A glutamate on a helix of the target, a HEPN domain-containing protein from Clostridium, sat where two loops of a nanobody binder met. On one side of it lay more acidic residues, and on the other a largely hydrophobic patch.

Target sequence: MERKVFIEGKNKSEQAYIGWESEELYLIGVKDGYKSSADDLLDKAILEGHKNRIDILDKYIFPIMFLYRHSIEISLKLIYRRVNGKIPTGHNLMTLWDRVDKDVLNLLNNDIKLKKLEEKYNTKIYRLNIDKKLLNEIKNLIKELQGIDSNGDVWRYLINKNGDLYFNKWKFIDYPNLKNTINYIYEFLDGLYCEVDEILVVRKS

Starting binder sequence: QLQLVESGGGLVQAGGSMRLSCAASRNIRYLTVGWHRQAPGKQRELVAKIHKDDTYSADSVKGRFTISRDNTKNTVYLQMNSLKVEDTAVYYCAAWSFVYNKEYWGQGTQVTVSS

In silico complex, binder last:
């Protein structure tokens, strides 16, 4: 029998179903899958570190950061899409944040623009009035994450186009702090998506 | 504006059971929702909370109280079993919005456990 990478198996408990019907559900599933998988790997790395498996600690950070980084990217794109109807291009987290700030946060906190949306959806829409201190904190954390990995390459490849190591200036990354800080960003963006969705749902929901 | 309305309180004998309900005026599926209680002369204390699939219960009620949620009804429940006189308090439903950095509180419902 010819060996193949992709086949339909007989055990539903051992196979994945892909080809989701809507783009939004696909994005939600993918961002959650990246975040959850990174959390599992991070917990595994800590557990192995307690067993003196320093090699695991040093190797797992790369896939963990790759997954976390892309979860945040997709989270920003999902929020933008919910309001503007299309997925923004690019991988720059600060550009994506600025698009969300301008075309979601400022839009939903502007009375004239809200009235236009109320006419479009034929329902009352409440202002999205987010604490400015919280917004600045999240922005600064995203900026820090962006500064290390401008195109999402760094955690995937160790060497830039000039042959230089990306990480020659970093010594340590604390796993518990990384997990807690990424979760802080992720939970904010997930909550923001949910509030935007609630604001835009027709009045009885 | 989110409004929370508690119900289900009242008088119950020690060892009995009671279920509190917290009805929300809008969708709360992504908020952290909890029950707090305040006995006479005591500080308000967290009893249980739920966020998505994660739940917490205080040690004083662990194994006796269960928090749950019905997102189709925008309602959070506190099932209270094996009630003790020391469980007597006003029980408050509270919700926390991370995005708005804001707490929302109900008016409270009295639970009285008689010996």
């Amino acid at each position: 029998m010819e060996r193949k990478v992709f086949i339909e198996g007989k055990n539903k408990s051992e196979q994945a179903y892909i080809g989701w019907e809507s783009e939004e559900l696909y994005l939600i599933g993918v961002k959650d899958g990246y975040k959850s998988s990174a959390d599992d790997l991070l917990d595994k790395a800590i557990l192995e570190g307690h067993k003196n498996r320093i090699d695991i600690l040093d190797k797992y950070i790369f896939p963990i950061m790759f997954l976390y980084r892309h979860s945040i990217e997709i989270s920003l794109k999902l929020i933008y899409r919910r309001v503007n109807g299309k997925i923004p291009t690019g991988h720059n987290l600060m550009t994506l944040w600025d698009r969300v700030d301008k075309d979601v946060l400022n839009l939903l906190n502007n009375d004239i623009k809200l009235k236009k949306l109320e006419e479009k959806y034929n329902t009352k829409i409440y202002r999205l009035n987010i604490d400015k201190k919280l917004l600045n904190e999240i922005k600064n954390l995203i900026k820090e994450l962006q500064g290390i990995d401008s195109n999402g390459d760094v955690w995937r490849y160790l060497i830039n186009k000039n042959g230089d190591l990306y990480f020659n200036k970093w010594k340590f990354i604390d796993y518990p702090n990384l997990k807690n800080t990424i979760n802080y960003i992720y939970e904010f963006l997930d909550g923001l998506y949910c509030e935007v969705d609630e604001i835009l749902v027709v009045r009885k929901s | 504006q989110l409004q929370l309305v508690e119900s289900g309180g009242g008088l119950v004998q020690a060892g009995g059971s009671m279920r509190l309900s917290c009805a929300a005026s809008r969708n709360i599926r992504y908020l952290t929702v909890g029950w707090h209680r305040q006995a006479p002369g005591k500080q308000r204390e967290l009893v249980a909370k739920i966020h998505k699939d994660d739940t917490y219960s205080a040690d004083s009620v662990k194994g006796r109280f269960t928090i749950s949620r019905d997102n189709t009804k925008n309602t959070v429940y506190l099932q209270m079993n094996s009630l003790k006189v020391e469980d007597t308090a006003v029980y408050y439903c509270a919700a926390w919005s991370f995005v708005y950095n804001k707490e929302y509180w109900g008016q409270g419902t009295q639970v009285t456990v008689s010996s």

All structures and binding effects described here were computed rather than measured, and they may be mistaken. Numbering is sequential along each chain and follows no antibody scheme.

That glutamate was E195. In the binder's CDR1 loop, R26 formed a salt bridge with it, while R29 paired with target D197 and Y30 rested on target C194. In CDR2, H51 hydrogen-bonded to target E187, and K52 bridged target E187 and D190. In CDR3, F98 lay against target L134, Y184, E187 and F188, V99 against target I130, G191 and E195, and Y100 against target L128, N129 and E195. This design was the first baseline, meaning the best design so far, on which a trial was built and against which it was judged.

Trial 1 combined K52->D, Y100->M and N101->W, and the predicted interaction with the target suffered badly. The variant could not be placed with confidence, so its new contacts were unknown. Aspartate put a negative charge where K52 had paired with target E187 and D190, which plausibly caused repulsion. However, the binder also lost the Y100 ring and gained bulk at 101, which had only grazed target D131, so no single change could be blamed.

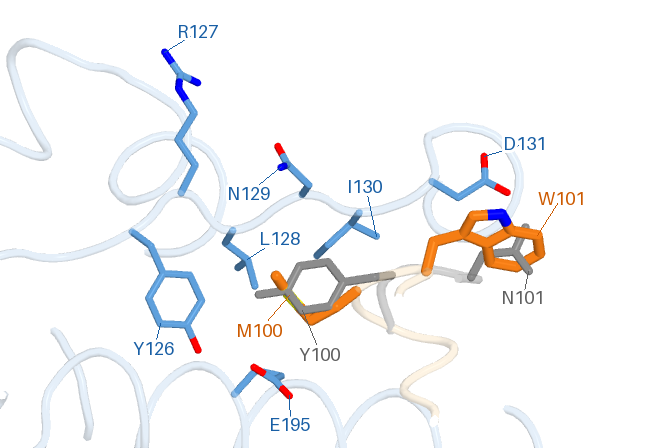
Y100->M and N101->W near target L128, N129, D131 and E195, with old side chains in gray, new ones in orange and target residues in blue. These views use one predicted model apiece and draw its polar contacts as dashes; a bond that most other predictions lack is treated as absent in the text.

With R26->Q and Y30->W in trial 2, binding was expected to fall far below the baseline. No reliable pose emerged. Glutamine lacked the charge that R26 had offered target E195, and tryptophan may have been too large for the place of Y30 on target C194.

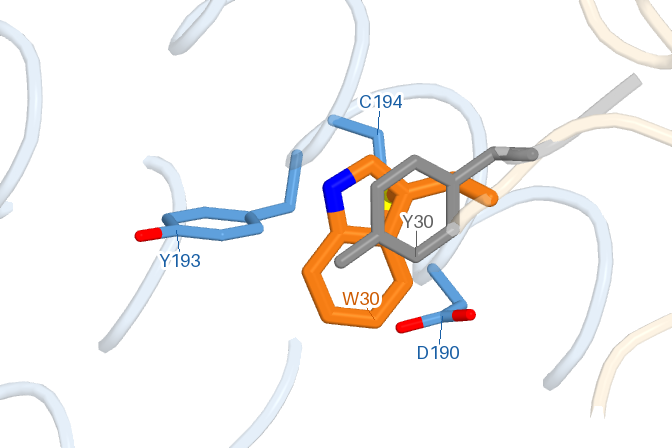
Y30->W beside target D190, Y193 and C194.

Trial 3 made R26->K and L31->Y, and the binder's modelled hold tightened. Lysine kept the salt bridge to target E195 but gave up packing on E198, while Y31, like the leucine, only brushed E195. The gains appeared nearby: the backbone of binder N27 hydrogen-bonded to target E198, R29 settled on target C194, and Y30 on target E195. This suggested that CDR1 had seated itself better, and both changes entered the baseline.

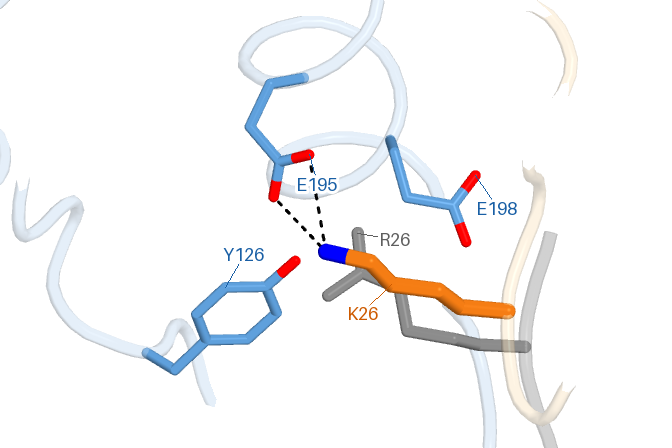
R26->K with target Y126, E195 and E198.

In trial 4, V99->F alone greatly weakened the predicted interaction. Valine had fitted against target I130 and G191, whereas the variant had no dependable pose. A glycine in a helix lets a partner approach closely, and a phenyl ring probably needed more room than that close approach left.

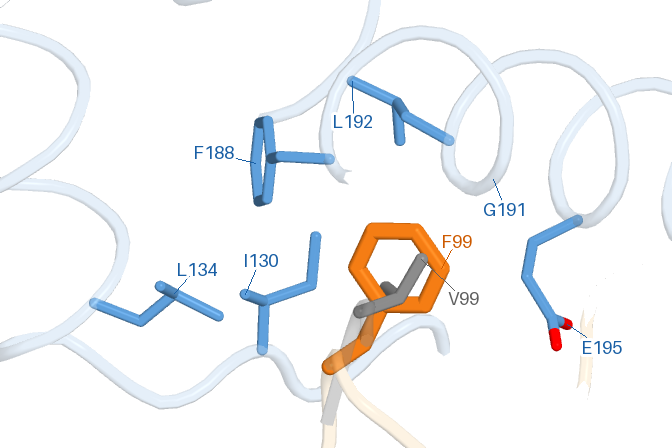
V99->F among target I130, L134, F188 and G191.

Trial 5 tested Y31->A, and expected binding dropped sharply. The tyrosine had made only glancing contact with target E195, so the contacts did not explain why the variant could no longer be placed reliably. Perhaps a large side chain at 31 supported the shape of the binder's own loops.

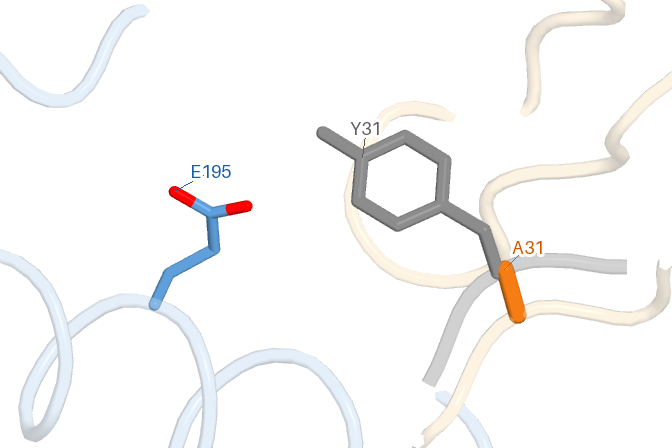
Y31->A near target E195.

With K26->R and Y100->F in trial 6, the computed hold loosened greatly. Binder Y100 had packed along target L128, N129 and I130 and hydrogen-bonded to E195, a bond that a phenylalanine side chain cannot make. Since arginine at 26 had already paired with E195 in the starting design, the missing hydroxyl was the likelier cause, although the change was not isolated and the new pose was uncertain.

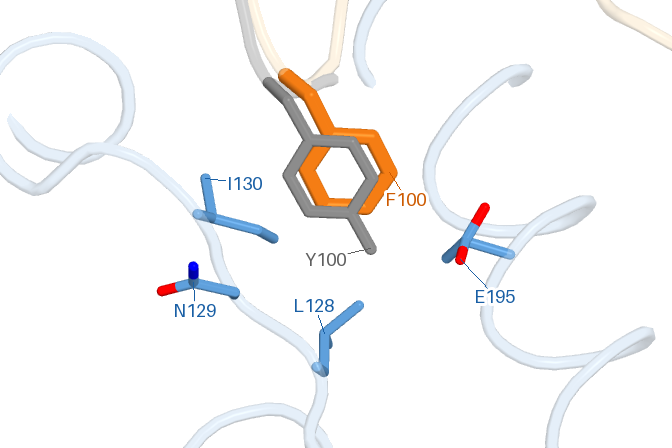
Y100->F alongside target L128, N129, I130 and E195.

Trial 7 brought together K26->N, R29->K and V99->M, and the modelled interaction suffered severely. No trustworthy complex was obtained. Asparagine removed the charge facing target E195, lysine shortened the reach toward target D197, and methionine put a longer chain where valine had met target I130 and G191. Any of these could have contributed.

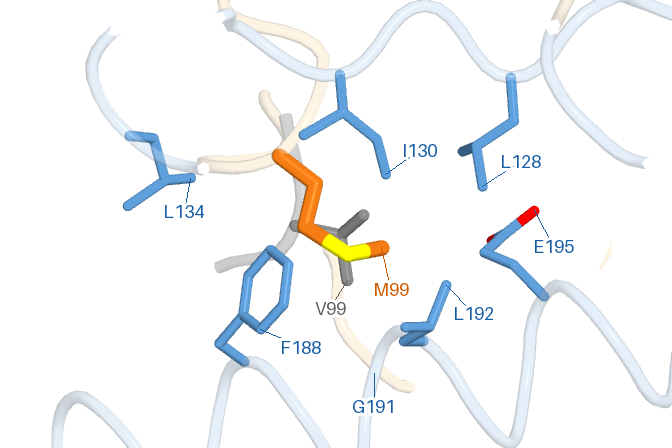
V99->M among target I130, L134, G191 and L192.

After Y30->K and V99->Y in trial 8, binding was predicted to decrease steeply. Binder Y30 had covered target G191, C194 and E195 and hydrogen-bonded to E195, with V99 sharing the surface at G191. The variant's placement was unresolved, but crowding by a ring at 99 would agree with trial 4.

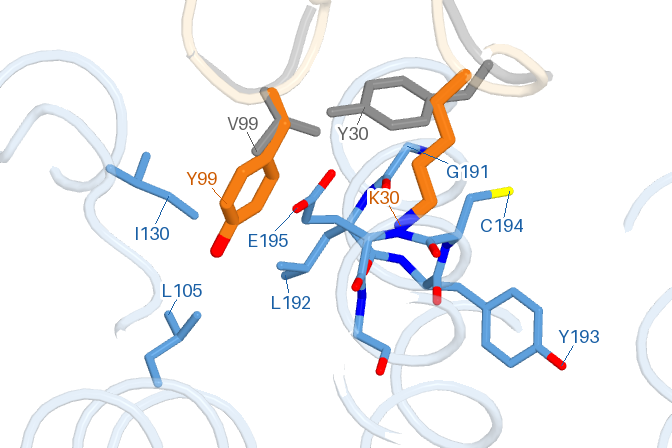
V99->Y and Y30->K, laid onto the earlier design's pose, near target I130, G191, C194 and E195.

Trial 9 introduced N27->H, H51->K and V99->M, and the predicted hold became far looser. Binder N27 had bonded to target E198 through its backbone, which histidine could in principle preserve, whereas H51 had both packed on and hydrogen-bonded to target E187. Without a credible pose, the effects of these changes could not be separated from that of lengthening residue 99.

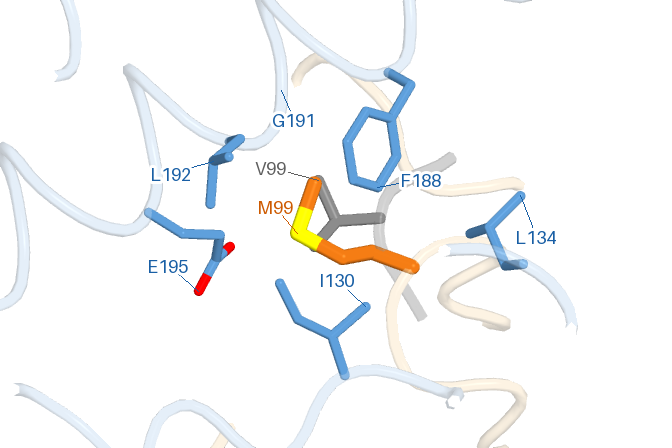
V99->M with target I130, F188, G191 and E195.

In trial 10, F98->L, Y100->F and N101->P left the computed interaction much worse. These changes removed the ring lying on target E187 and the hydroxyl available to target E195, and put proline at a position that had scarcely reached target L134. Proline restricts the backbone and may have distorted CDR3, though there was no firm pose to show it.

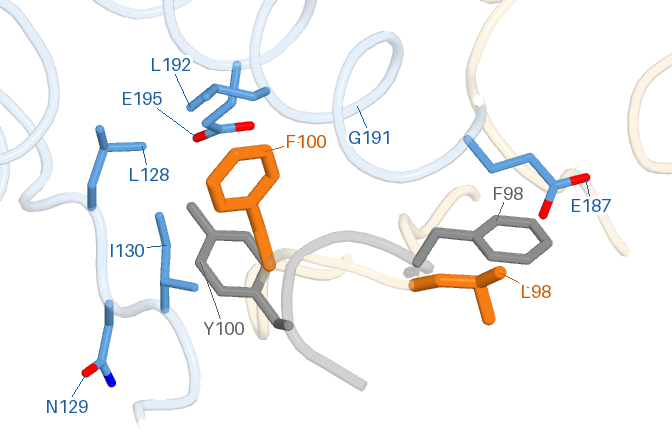
Y100->F and F98->L near target L128, N129, E187 and E195.

Trial 11 made the single change V99->K, and binding was expected to decline heavily. The variant found no convincing placement. Although the target was rich in acids, valine had faced I130 and G191, where burying a long, charged side chain would probably be costly. The immediate surroundings of a residue seemed to matter more than the site's overall charge.

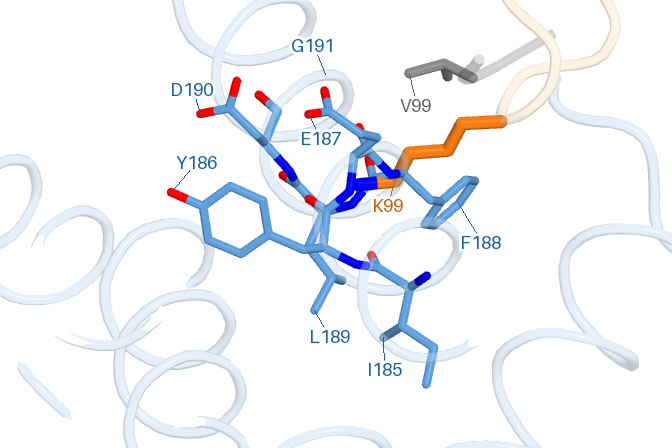
V99->K, laid onto the earlier design's pose, near target E187, F188, D190 and G191.

With H51->F and F98->L in trial 12, the modelled hold slackened greatly. Both original binder residues had leaned on target E187, and the histidine had also hydrogen-bonded to it. Phenylalanine could not supply that bond and leucine offered less surface than a ring, so either might explain why no clear pose remained.

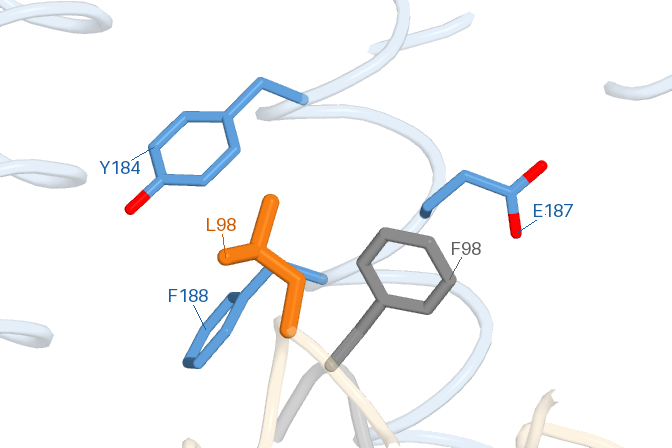
F98->L, laid onto the earlier design's pose, beside target Y184, E187 and F188.

Trial 13 tested N27->R, and the predicted interaction benefited. Where asparagine had offered a backbone hydrogen bond to target E198, arginine formed salt bridges with D197 and E198 and packed on E198. Its length and charge apparently suited this acidic stretch, outweighing the loss of packing between binder R29 and target C194. R27 joined the baseline, in which R29 now paired with target D190.

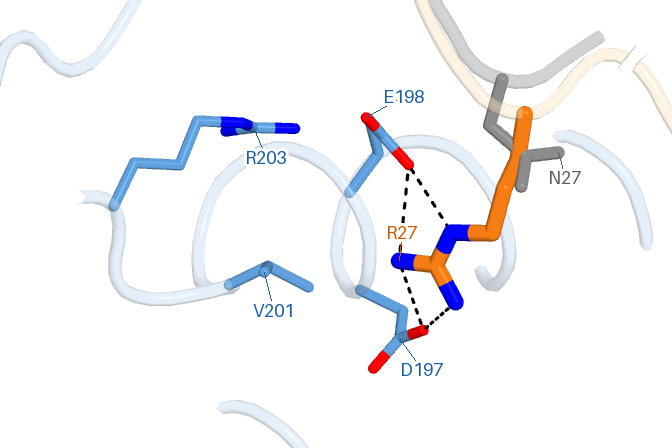
N27->R with target D197, E198 and V201.

Once R27->G, K52->E and Y100->L were made in trial 14, expected binding fell far short of the baseline. The pose was indeterminate, but each change had a plausible cost. Glycine removed the bridges to target D197 and E198, glutamate set a like charge opposite target E187 and D190, and leucine could not reproduce the tyrosine's hydrogen bond to target E195.

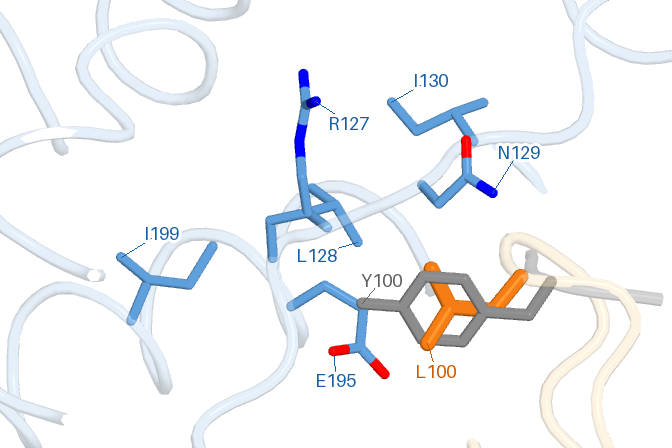
Y100->L alongside target L128, N129, I130 and E195.

Trial 15 paired R27->N with R29->Y, and the computed hold weakened by a wide margin. Here the new contacts could be read: N27 only skimmed target E198, and Y29 made no lasting contact. The salt bridges from these positions to target D190, D197 and E198 were gone, and added packing of binder Y100 on target I130 evidently did not compensate.

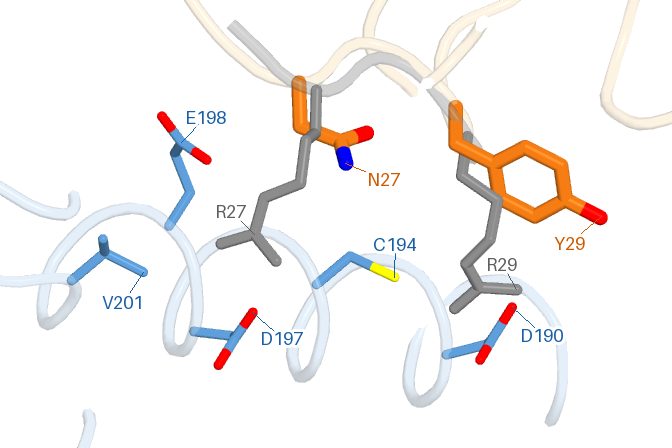
R27->N and R29->Y near target D190, C194, D197 and E198.

In trial 16, K26->N and R27->N made the predicted interaction suffer, though less severely. Both asparagines merely brushed target E198, in place of salt bridges to E195, D197 and E198. Binder H51 and V99 gained packing on target E187 and E195 respectively, but F98 lost target Y184 and F188, and Y100 lost target L128. Removing charge from CDR1 may therefore have shifted CDR3 as well.

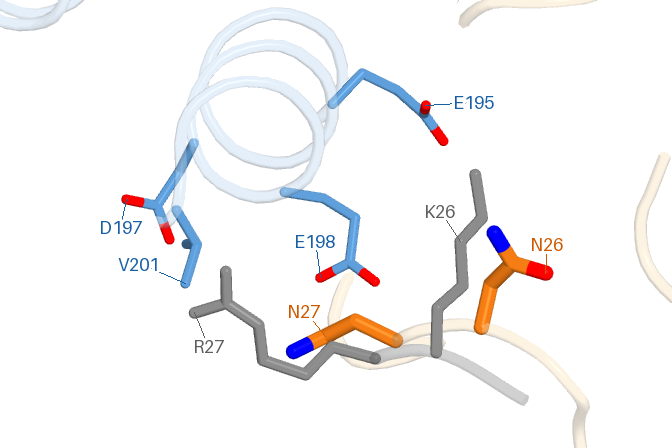
R27->N and K26->N near target E195, D197 and E198.

Trial 17 combined K26->R, Y30->T and K52->Y, and binding was expected to increase over the baseline. R26 bridged target E198 as well as E195. The smaller T30 gave up the tyrosine's contacts with target E195 and sat on D190, G191 and C194. Y52 exchanged the lysine's salt bridges for packing on target E187 and a hydrogen bond to D190, while binder H51 and V99 added packing on target E187 and E195 respectively. A closer fit may have repaid the lost charge, but no change could be credited alone, and all three were kept.

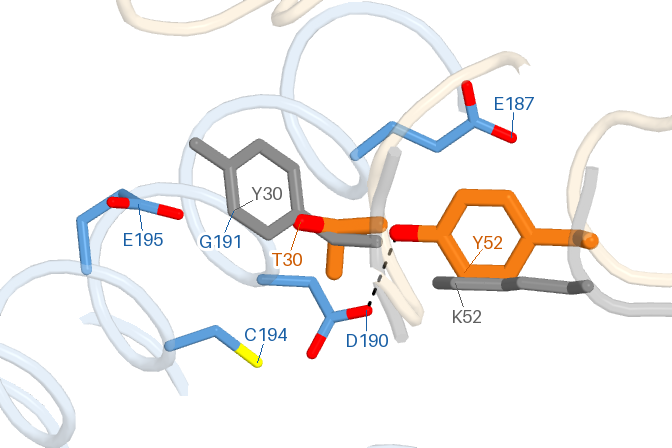
Y30->T and K52->Y with target E187, D190, G191, C194 and E195.

The design from trial 17 was the best overall, with a confidently modelled interface and far better predicted binding than the start. It carried N27->R, Y30->T, L31->Y and K52->Y, position 26 having returned to arginine.

Final binder sequence: QLQLVESGGGLVQAGGSMRLSCAASRRIRTYTVGWHRQAPGKQRELVAKIHYDDTYSADSVKGRFTISRDNTKNTVYLQMNSLKVEDTAVYYCAAWSFVYNKEYWGQGTQVTVSS

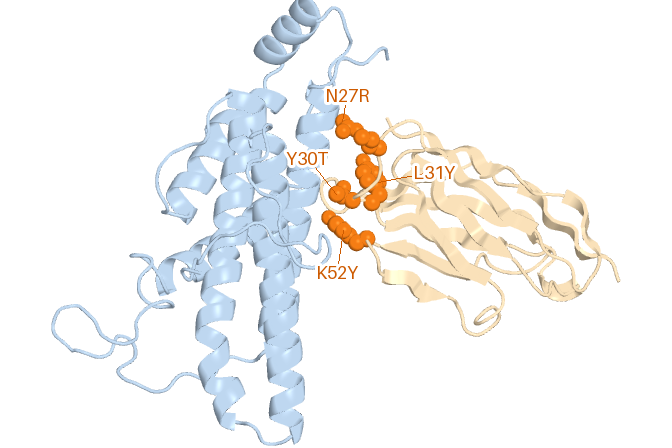
The whole final complex, with the target in pale blue, the binder in pale orange and the side chains that differ from the start as orange spheres.

Taken together, the predictions favored long, positively charged side chains in CDR1, facing the target's acidic helix: arginine or lysine at 26 for E195, arginine at 27 for D197 and E198, and arginine at 29 for D190. The evidence was cleanest at 27, where a single change brought the gain. They also favored tyrosine at binder position 31, which ultimately packed on and hydrogen-bonded to target E195, and accepted threonine or tyrosine at 30 over target C194. Opposite target E187 and D190, the preferred designs carried hydrogen-bond donors, with histidine at 51 and tyrosine or lysine at 52.

In CDR3, the predictions favored a small hydrophobic valine at 99 against target I130 and G191, flanked by F98 on the patch around target L134, Y184 and F188 and by Y100 reaching target L128, N129 and E195. The clearest things to avoid were a bulky or charged residue at binder position 99 and alanine at 31. Acids at 52, neutral replacements for the CDR1 charges, and substitutions of H51, F98 or Y100 were also disfavored, although these were seen only in combination with other changes.